# Side-chain replacements in an antibody Fv against a colicin D immunity domain

A helical tyrosine, lying between a hydrophobic patch and several acidic residues, was the landmark of this site on a colicin D immunity protein domain-containing protein from Mycobacteriaceae. All structures and effects described here came from computational prediction, and none was confirmed by experiment.

Target sequence: MSASLLDPTFLALLKNLDLFIAQEITPGEFETRFMQGNGKLLRQTMDGYKFSYDTYMNLFYVVDDYVEHPDLRTEPEGLGDDDLREAAVAARAGFNGELAALRLDAYGHPLTDFR

Starting Fv: VH: EVQLVESGGGLVQPGGSLRLSCATSGFTRGTLSMSWVRQAPGKGLVWIGEVFKKMDFENYTPSLKDQFTISRDNAKNTLYLQMNSLRAEDTAVYYCTRATLLSIPEFYVAMEYWGQGTLVTVSS VL: DIQMTQSPSSLSASVGDRVTITCRASQDVRSRVNWYQQKPGKAPKLLIYYASSLQSGVPSRFSGSGSGTDFTFTISSLQPEDIATYYCQQSRSFVWTFGQGTKLEIK

Co-folded model of the target and the binder:
């Protein structure tokens, strides 16, 4: 049982993605948690942490344009719940692929070398 | 119809301050960030920085961040550039730009929309 | 910062010529390079995004290619209205940077 090699803020993002995808938290709650952790994650990627930059920024742009309440989605239109969920699914898959390339599991633990 | 219109340029003395505005209209799809880009006479394009729709976060070219502040009023669809301690090398045309998402599922960001620019001249 | 170095800095060509401009990034930018055209006295115009995707309304004689650090912009058959300065720009980092530009003139 090795510890995760990922920083706690990034692990929290992965956890919140999983909760949102599993419908254990609402789209609005996912947005709130993302916004609360966002400043640190952005600062880390700006400081040269290139881990998951493309995946993170794709998700970031969708969250920035997301509008939780349908009656507030006027012109120019914001993104809705389905858009956010699609982006979350794509982001989680992207992070998993990037972690696997580093021989890490979905939460940053070293993979065992077997088939 | 998409429009970006800069205003507030003009002549200013060295050490002075100036605030540029960029009025935006006609956008119908998700636009993510707005930027300022400048171009000194006869020179190339220099990106100054960007602000986002609702993220409380701004990006700046590091050498410019102490001198310039970008802000955005979504209710007025207006972008601002506050310029302080101006010097002769800040003489340039200042462009307002708006980035858009150009593809899904991989989001590609490019400065699709540009204003006509506003000239700032810093001279005694 | 990621530096973008364009080559050549200026270029003269005849109508009908194939024109090639290159751009080198100081770090891997994947395919996150955009190309802009700026005609004299005008604002820049987006031509190519994501290294090779043609922006809507842009003539098919314009194209882009490359990934990683080396990028190429091509005009397959130069037209008189293509007199402009061309810029590459990377969007892989939080600090976007332009190449220094390539001024294109007709002989």
């Amino acid at each position: 049982m090795s510890a995760s090699l990922l920083d706690p803020t990034f692990l929290a993002l992965l956890k919140n993605l999983d909760l949102f995808i599993a419908q254990e938290i609402t789209p609005g709650e996912f947005e709130t948690r993302f916004m609360q952790g966002n400043g640190k994650l952005l600062r880390q990627t700006m400081d040269g942490y290139k881990f998951s930059y493309d995946t993170y920024m794709n998700l970031f742009y969708v969250v920035d344009d997301y509008v939780e309440h349908p009656d507030l989605r006027t012109e120019p239109e914001g993104l809705g719940d389905d858009d956010l969920r699609e982006a979350a699914v794509a982001a989680r898959a992207g992070f998993n692929g990037e972690l696997a390339a580093l021989r890490l599991d979905a939460y940053g633990h070293p993979l065992t070398d077997f088939r | 119809e998409v429009q970006l219109v800069e205003s507030g340029g003009g002549l200013v003395q060295p050490g002075g301050s100036l605030r540029l505005s960029c009025a935006t209209s006609g956008f119908t799809r998700g636009t993510l960030s707005m930027s300022w880009v400048r171009q000194a006479p006869g020179k190339g394009l220099v990106w100054i920085g960007e602000v986002f729709k609702k993220m409380d976060f701004e990006n700046y070219t590091p050498s410019l961040k102490d001198q310039f502040t970008i802000s955005r009023d979504n209710a007025k669809n207006t972008l601002y550039l506050q310029m302080n301690s101006l010097r002769a090398e800040d003489t340039a045309v200042y462009y307002c730009t708006r980035a858009t998402l150009l593809s899904i599922p991989e989001f590609y960001v490019a400065m699709e929309y540009w204003g006509q620019g506003t000239l700032v001249t810093v001279s005694s | 910062d990621i530096q973008m170095t364009q080559s050549p800095s200026s270029l003269s060509a005849s109508v009908g010529d194939r024109v090639t401009i290159t751009c080198r990034a100081s770090q891997d930018v994947r395919s996150r390079v955009n190309w802009y055209q700026q005609k004299p006295g005008k604002a820049p115009k987006l031509l190519i995004y994501y290294a090779s995707s043609l922006q809507s309304g842009v003539p098919s004689r314009f194209s882009g290619s490359g990934s990683g650090t080396d990028f190429t912009f091509t005009i397959s058959s130069l037209q008189p209205e293509d007199i402009a300065t061309y810029y590459c720009q990377q969007s892989r980092s939080f600090v976007w940077t332009f190449g220094q530009g390539t001024k294109l003139e007709i002989k």

HC and LC denote the binder's heavy and light chains, each numbered sequentially rather than by an antibody scheme. In the starting model, HC Leu32, Phe52 and Val109 surrounded that tyrosine, target Tyr61. HC Met55, HC Phe57 and LC Phe94 covered the hydrophobic patch, while lysines and arginines met acidic target residues. Each variant was built on the best design so far.

## HC Ile104→Val

The HC Ile104→Val variant was predicted to be a better binder than the starting design and was carried forward. In CDR-H3, isoleucine had only grazed target Glu86, and valine made no consistent contact. Elsewhere, HC Ser33 came against target Tyr61, HC Glu50 hydrogen-bonded to it, and HC Leu101 reached target Val62. The smaller side chain may have helped indirectly, by letting the loops settle.

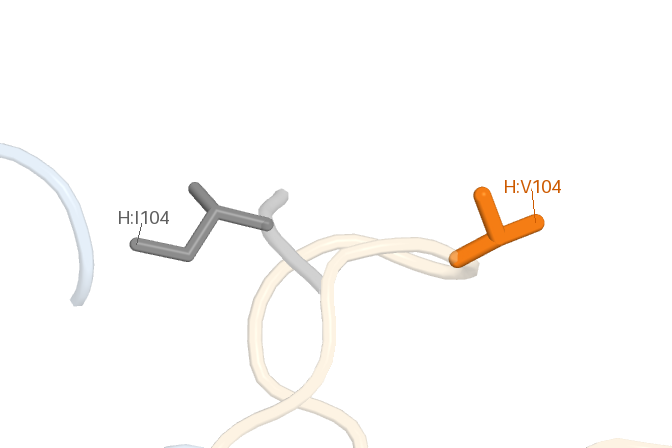
HC Ile104→Val with the old binder superposed on the new pose, old side chain gray and new orange; target residues, blue in these close-ups, are too distant to appear. Dashes in these pictures mark polar contacts in a single prediction; some don't hold up in repeat predictions, and the text doesn't count them.

## HC Lys53→Leu

Modelling flagged HC Lys53→Leu as probably far looser than the best design so far. This CDR-H2 lysine had formed a salt bridge with target Asp65 and a backbone hydrogen bond to target Asp64. The variant could not be placed reliably, but a plausible explanation was that leucine put an uncharged, greasy group beside carboxylates.

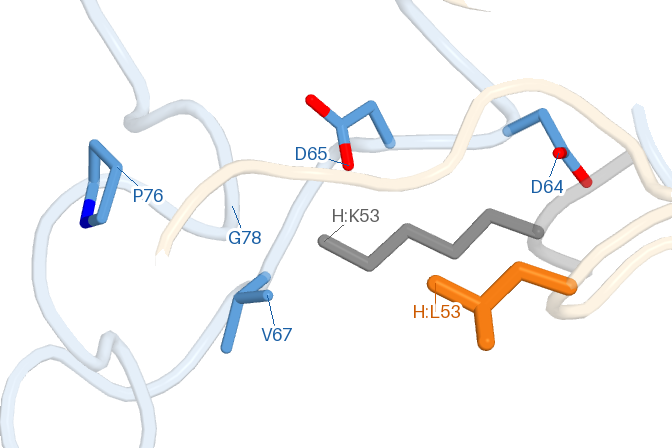
HC Lys53→Leu, with target Asp64, Asp65 and Pro76.

## HC Leu32→Val

In simulations of the complex, the HC Leu32→Val variant was predicted to bind far less favorably than the best design so far. From CDR-H1, leucine had spanned target Tyr61 and Asp65, whereas valine reached only Tyr61. HC Ser33 and Glu50 also lost Tyr61, and HC Phe52 lost target Asp64. Branching close to the backbone may have unsettled this cluster.

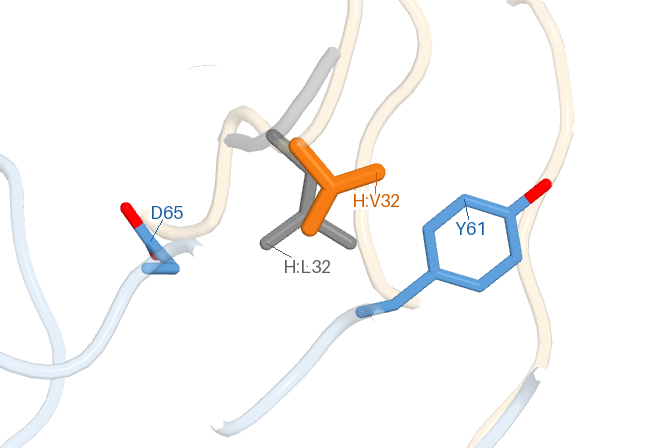
HC Leu32→Val, with target Tyr61 and Asp65.

## HC Lys53→Arg/LC Ser91→Arg

The HC Lys53→Arg/LC Ser91→Arg variant's affinity was estimated to be lower than that of the best design so far. HC Arg53 kept the lysine's interactions and added a hydrogen bond to the backbone of target Pro76. In CDR-L3, serine had brushed target Tyr53, and arginine only skimmed target Met57, Asn58 and Tyr61. LC Arg30 gained a salt bridge to target Glu98, while HC Phe107 lost target Ala90. A large cation without an acidic partner at LC 91 may have been costly, although neither replacement was tested alone.

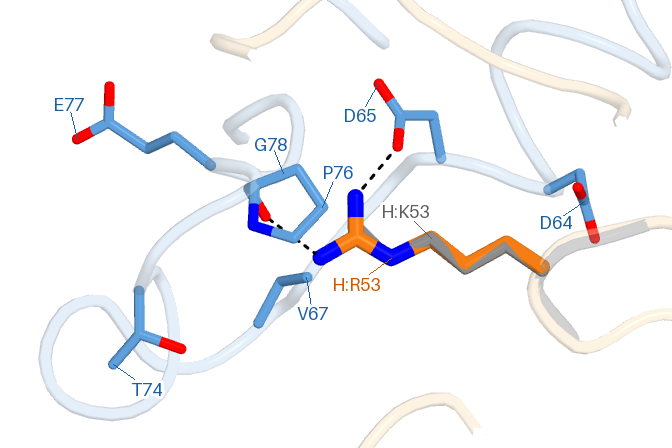
HC Lys53→Arg, with target Asp64, Asp65 and Pro76.

## HC Ser33→Arg/LC Arg30→Ser

As modelled, the HC Ser33→Arg/LC Arg30→Ser variant probably bound less strongly than the best design so far. HC Arg33 stayed against target Tyr61 and added salt bridges to target Asp64 and Asp65, but LC Ser30, in CDR-L1, gave up the bridge to target Asp54. HC Leu32 also lost its contacts, and HC Arg29 its bridge to target Asp83. The new charge pairs apparently did not repay these losses.

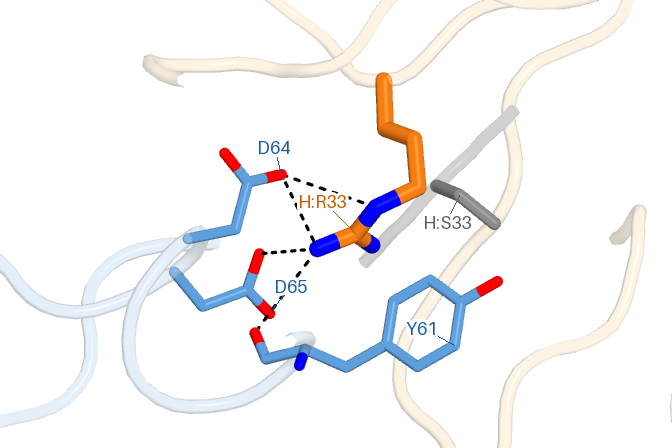
HC Ser33→Arg, with target Tyr61, Asp64 and Asp65.

## HC Thr28→Glu

In silico, HC Thr28→Glu left affinity about unchanged and was not kept. Threonine had lain at the fringe of target Pro76 and Glu77, and glutamate merely brushed Glu77. This edge of CDR-H1 was presumably exposed enough to tolerate a like charge.

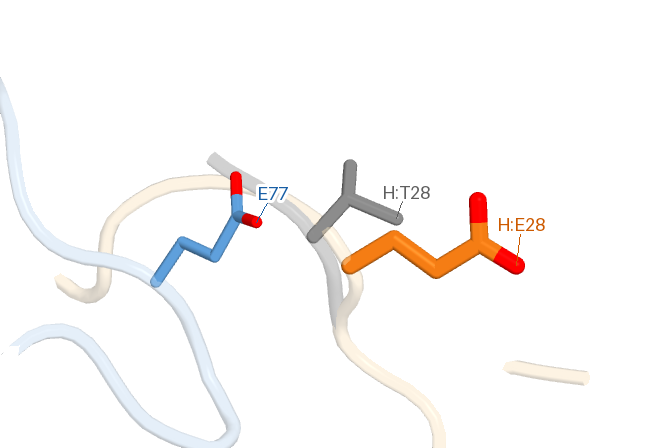
HC Thr28→Glu, with target Glu77.

## HC Gly26→Tyr/HC Lys54→Asn

The HC Gly26→Tyr/HC Lys54→Asn variant was predicted to be a much worse binder than the best design so far. The glycine backbone had hydrogen-bonded to target Glu75. HC Lys54 had formed a salt bridge with target Glu31 and hydrogen bonds to the backbones of target Val63 and Tyr66, while its own backbone bonded to target Asp64. No dependable pose emerged for the variant. Asparagine lacks the reach and charge for that network, but the bulky tyrosine could also have been responsible.

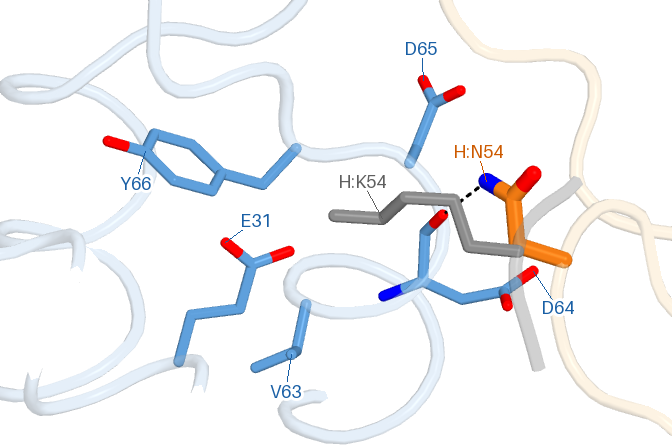
HC Lys54→Asn, with target Glu31, Val63, Asp64 and Tyr66.

## HC Leu32→Ile/HC Met55→His

HC Leu32→Ile/HC Met55→His was computed to be looser than the best design so far. Like valine, isoleucine kept target Tyr61 but lost Asp65, and HC Ser33 and Phe52 again shed contacts. Methionine had nestled among target Phe34, Met35, Phe60, Val63 and Asp64. Histidine lost Val63 but hydrogen-bonded to the Phe60 backbone. Either early branching at HC 32 or a rigid, polar ring in a largely hydrophobic pocket could have explained the decline.

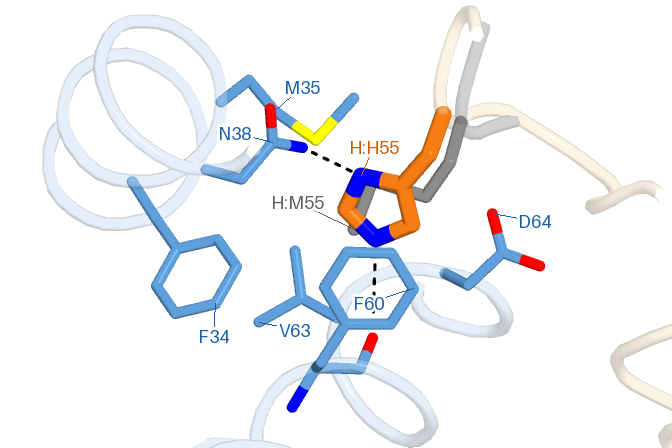
HC Met55→His, with target Phe34, Met35, Phe60 and Val63.

## LC Arg92→Gly

In simulations of the complex, the LC Arg92→Gly variant was predicted to bind more favorably, and it became the best design so far. This CDR-L3 arginine had formed a salt bridge with target Asp54, whereas glycine just grazed target Tyr53. HC Leu32 also lost target Asp65, so the contacts did not explain the gain. With LC Arg30 and Arg32 already serving Asp54, the extra charge may have been redundant, and glycine may have relaxed the loop.

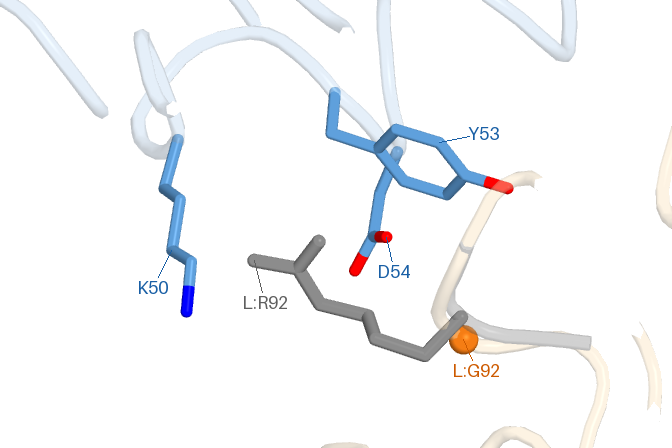
LC Arg92→Gly, with target Lys50, Tyr53 and Asp54.

## HC Ser33→Val

The HC Ser33→Val variant's affinity was estimated to be close to that of the best design so far, and serine was retained. Both residues rested against target Tyr61. The hydrogen bond from HC Glu50 to that tyrosine disappeared, suggesting that it was either dispensable or offset by valine's nonpolar surface.

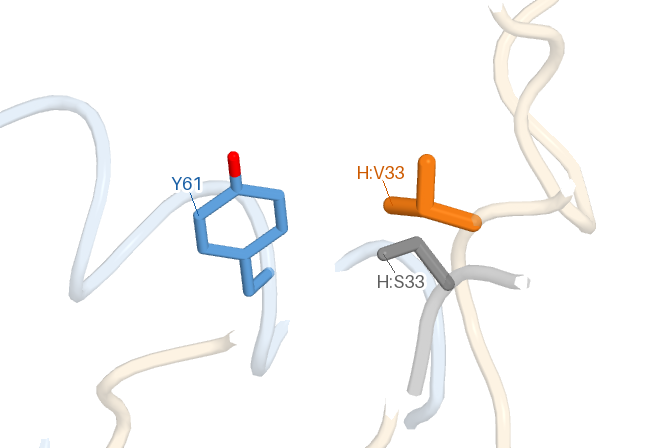
HC Ser33→Val, with target Tyr61.

## HC Leu102→Tyr/HC Pro105→Thr

The HC Leu102→Tyr/HC Pro105→Thr variant was expected to bind more strongly than the best design so far, and both replacements were carried forward. Neither residue at HC 102 held a target contact, nor had the proline, but threonine met target Glu86 and Ala90. HC Val104 gained target Val62 and a backbone hydrogen bond to target Asn58. HC Phe107 left target Val62 and Glu86, and HC Glu106 no longer sat near the like-charged Glu86. Removing proline's constraint may have let CDR-H3 refit, although the tyrosine's share was not isolated.

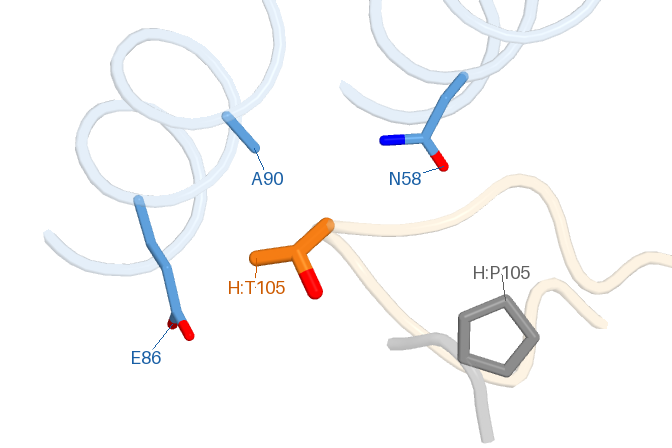
HC Pro105→Thr with the old binder superposed on the new pose, showing target Asn58, Glu86 and Ala90.

## HC Ser103→Lys/LC Gly92→Pro

In silico, HC Ser103→Lys/LC Gly92→Pro lowered affinity relative to the best design so far. Lysine, like serine, only skimmed target Asn58, and proline traded a glancing contact with target Tyr53 for one with Tyr61. HC Phe57 shifted from target Leu42 and Met46 toward Arg43, and HC Phe107 lost target Tyr53. A stiffened CDR-L3 may have disturbed this hydrophobic packing, though the lysine could have contributed.

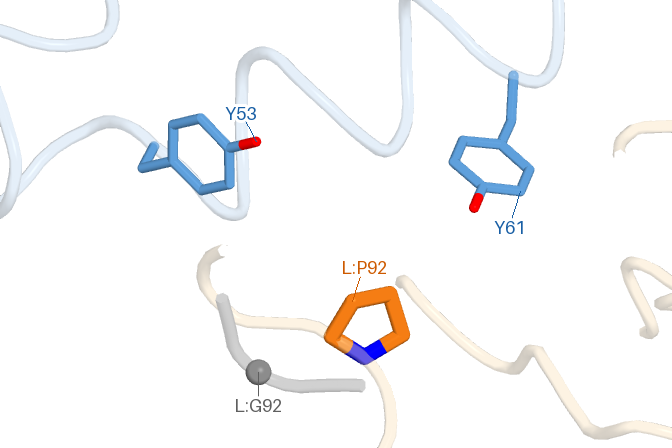
LC Gly92→Pro, with target Tyr53 and Tyr61.

## HC Phe107→Arg

The HC Phe107→Arg variant was a worse predicted binder than the best design so far. The CDR-H3 ring had lain across target Tyr53, Asp54, Met57, Asn58 and Tyr61. Arginine reached the same residues, adding a salt bridge to Asp54 and a backbone hydrogen bond to Asn58. Those bonds probably could not repay the cost of stripping water from a charge between tyrosines and a methionine.

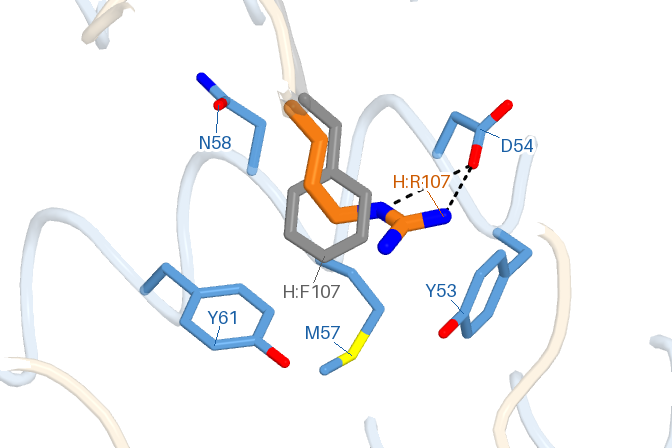
HC Phe107→Arg, with target Tyr53, Asp54, Met57, Asn58 and Tyr61.

## HC Phe27→Asn

HC Phe27→Asn was computed to be indistinguishable from the best design so far and was not adopted. Phenylalanine had leaned on target Glu75, and asparagine leaned on Pro76 instead. This peripheral target loop seemed not to require an aromatic partner.

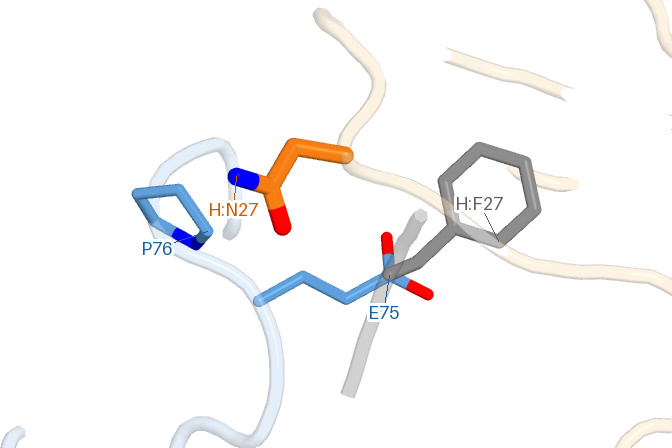
HC Phe27→Asn with the old binder superposed on the new pose, showing target Glu75 and Pro76.

## HC Val109→Ile

In simulations, the HC Val109→Ile variant was predicted to bind about as favorably as the best design so far, so valine stayed. Both CDR-H3 side chains touched target Tyr61, and the extra carbon apparently fitted without finding a new partner.

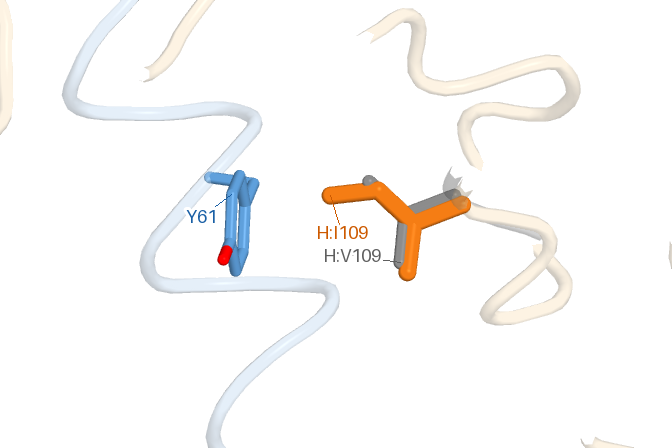
HC Val109→Ile, with target Tyr61.

## HC Glu50→Gly/HC Phe57→Tyr

The HC Glu50→Gly/HC Phe57→Tyr variant's affinity was estimated to be lower than that of the best design so far. Glycine removed the hydrogen bond to target Tyr61, and tyrosine failed to hold phenylalanine's contacts with target Leu42, Met46 and Phe60. Because that bond had vanished harmlessly with HC Ser33→Val, a hydroxyl unsuited to the nonpolar patch was the likelier cause. A cavity left by glycine remained possible.

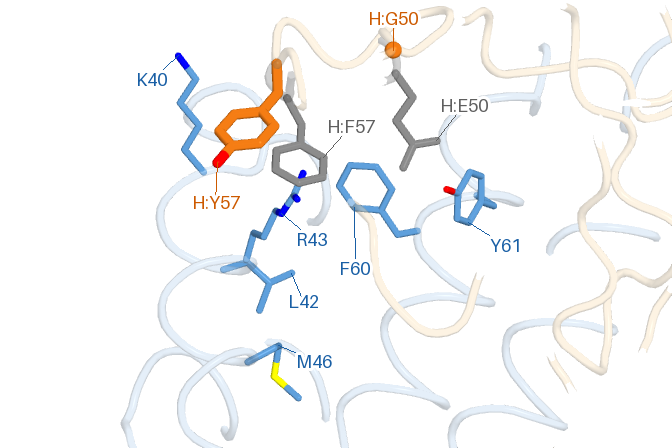
HC Glu50→Gly/HC Phe57→Tyr, with target Leu42, Met46, Phe60 and Tyr61.

## HC Val104→Ala/LC Ser93→Asp

As modelled, the HC Val104→Ala/LC Ser93→Asp variant probably bound less strongly than the best design so far. Valine had fitted against target Val62, Leu79 and Glu86 and hydrogen-bonded through its backbone to Asn58, whereas alanine made only fleeting contacts. LC Asp93 kept serine's backbone hydrogen bond to target Tyr53. Alanine was likely too small, although the added negative charge on an acidic target may also have mattered.

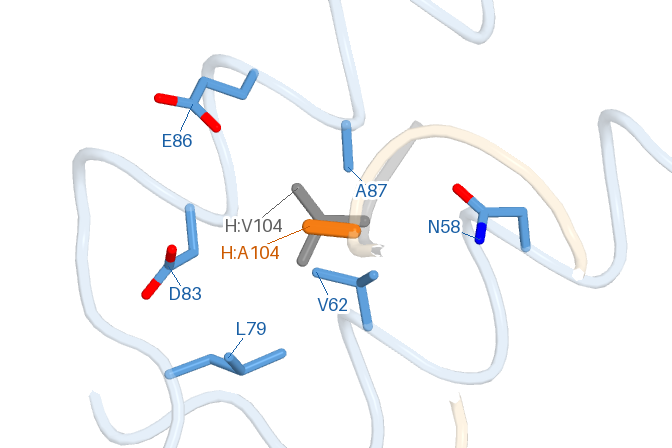
HC Val104→Ala, with target Asn58, Val62, Leu79 and Glu86.

## The resulting design

The best design overall carried HC Leu102→Tyr/HC Ile104→Val/HC Pro105→Thr/LC Arg92→Gly. It was predicted to bind far better than the starting Fv, with a confidently modelled interface.

Final Fv: VH: EVQLVESGGGLVQPGGSLRLSCATSGFTRGTLSMSWVRQAPGKGLVWIGEVFKKMDFENYTPSLKDQFTISRDNAKNTLYLQMNSLRAEDTAVYYCTRATLYSVTEFYVAMEYWGQGTLVTVSS VL: DIQMTQSPSSLSASVGDRVTITCRASQDVRSRVNWYQQKPGKAPKLLIYYASSLQSGVPSRFSGSGSGTDFTFTISSLQPEDIATYYCQQSGSFVWTFGQGTKLEIK

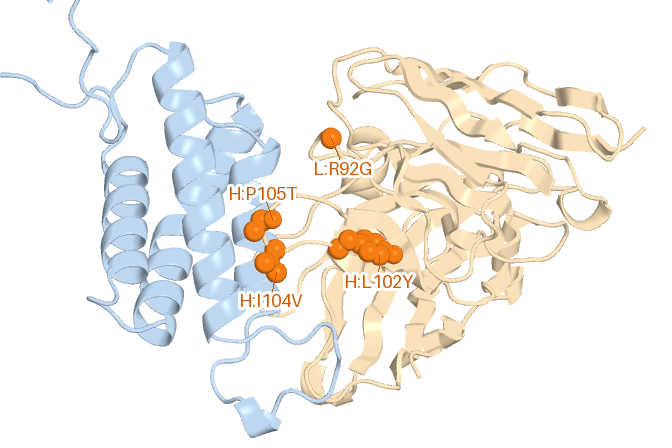
The whole final complex, with the target pale blue, the binder pale orange and side chains that differ from the start as orange spheres.

## What the target wanted from a binder

The predictions favored a nonpolar core. HC Phe107 covered the target surface from Tyr53 to Tyr61, HC Met55 filled the pocket at target Phe34, Met35 and Phe60, and HC Phe57 and LC Phe94 covered target Leu42 and Met46. Around target Tyr61 and Asp65, they favored leucine at HC 32 beside HC Phe52, with latitude for similarly sized residues at HC 33 and 109.

At the acidic rim, they favored keeping HC Lys53 and Lys54 near target Glu31, Asp64 and Asp65, and LC Arg30 and Arg32 at target Asp54. They also favored glycine at LC 92 and a CDR-H3 with Val104 and Thr105 against the target helix bearing Glu86. HC 27 and 28 tolerated polar replacements.

The predictions argued against β-branched residues at HC 32, leucine at HC 53 and arginine at HC 107. Less certainly, since these were tested only in pairs, they disfavored polar groups at HC 55 and 57, asparagine at HC 54, alanine at HC 104 and proline at LC 92. Despite the target's acidity, no variant that introduced an arginine or lysine improved predicted binding.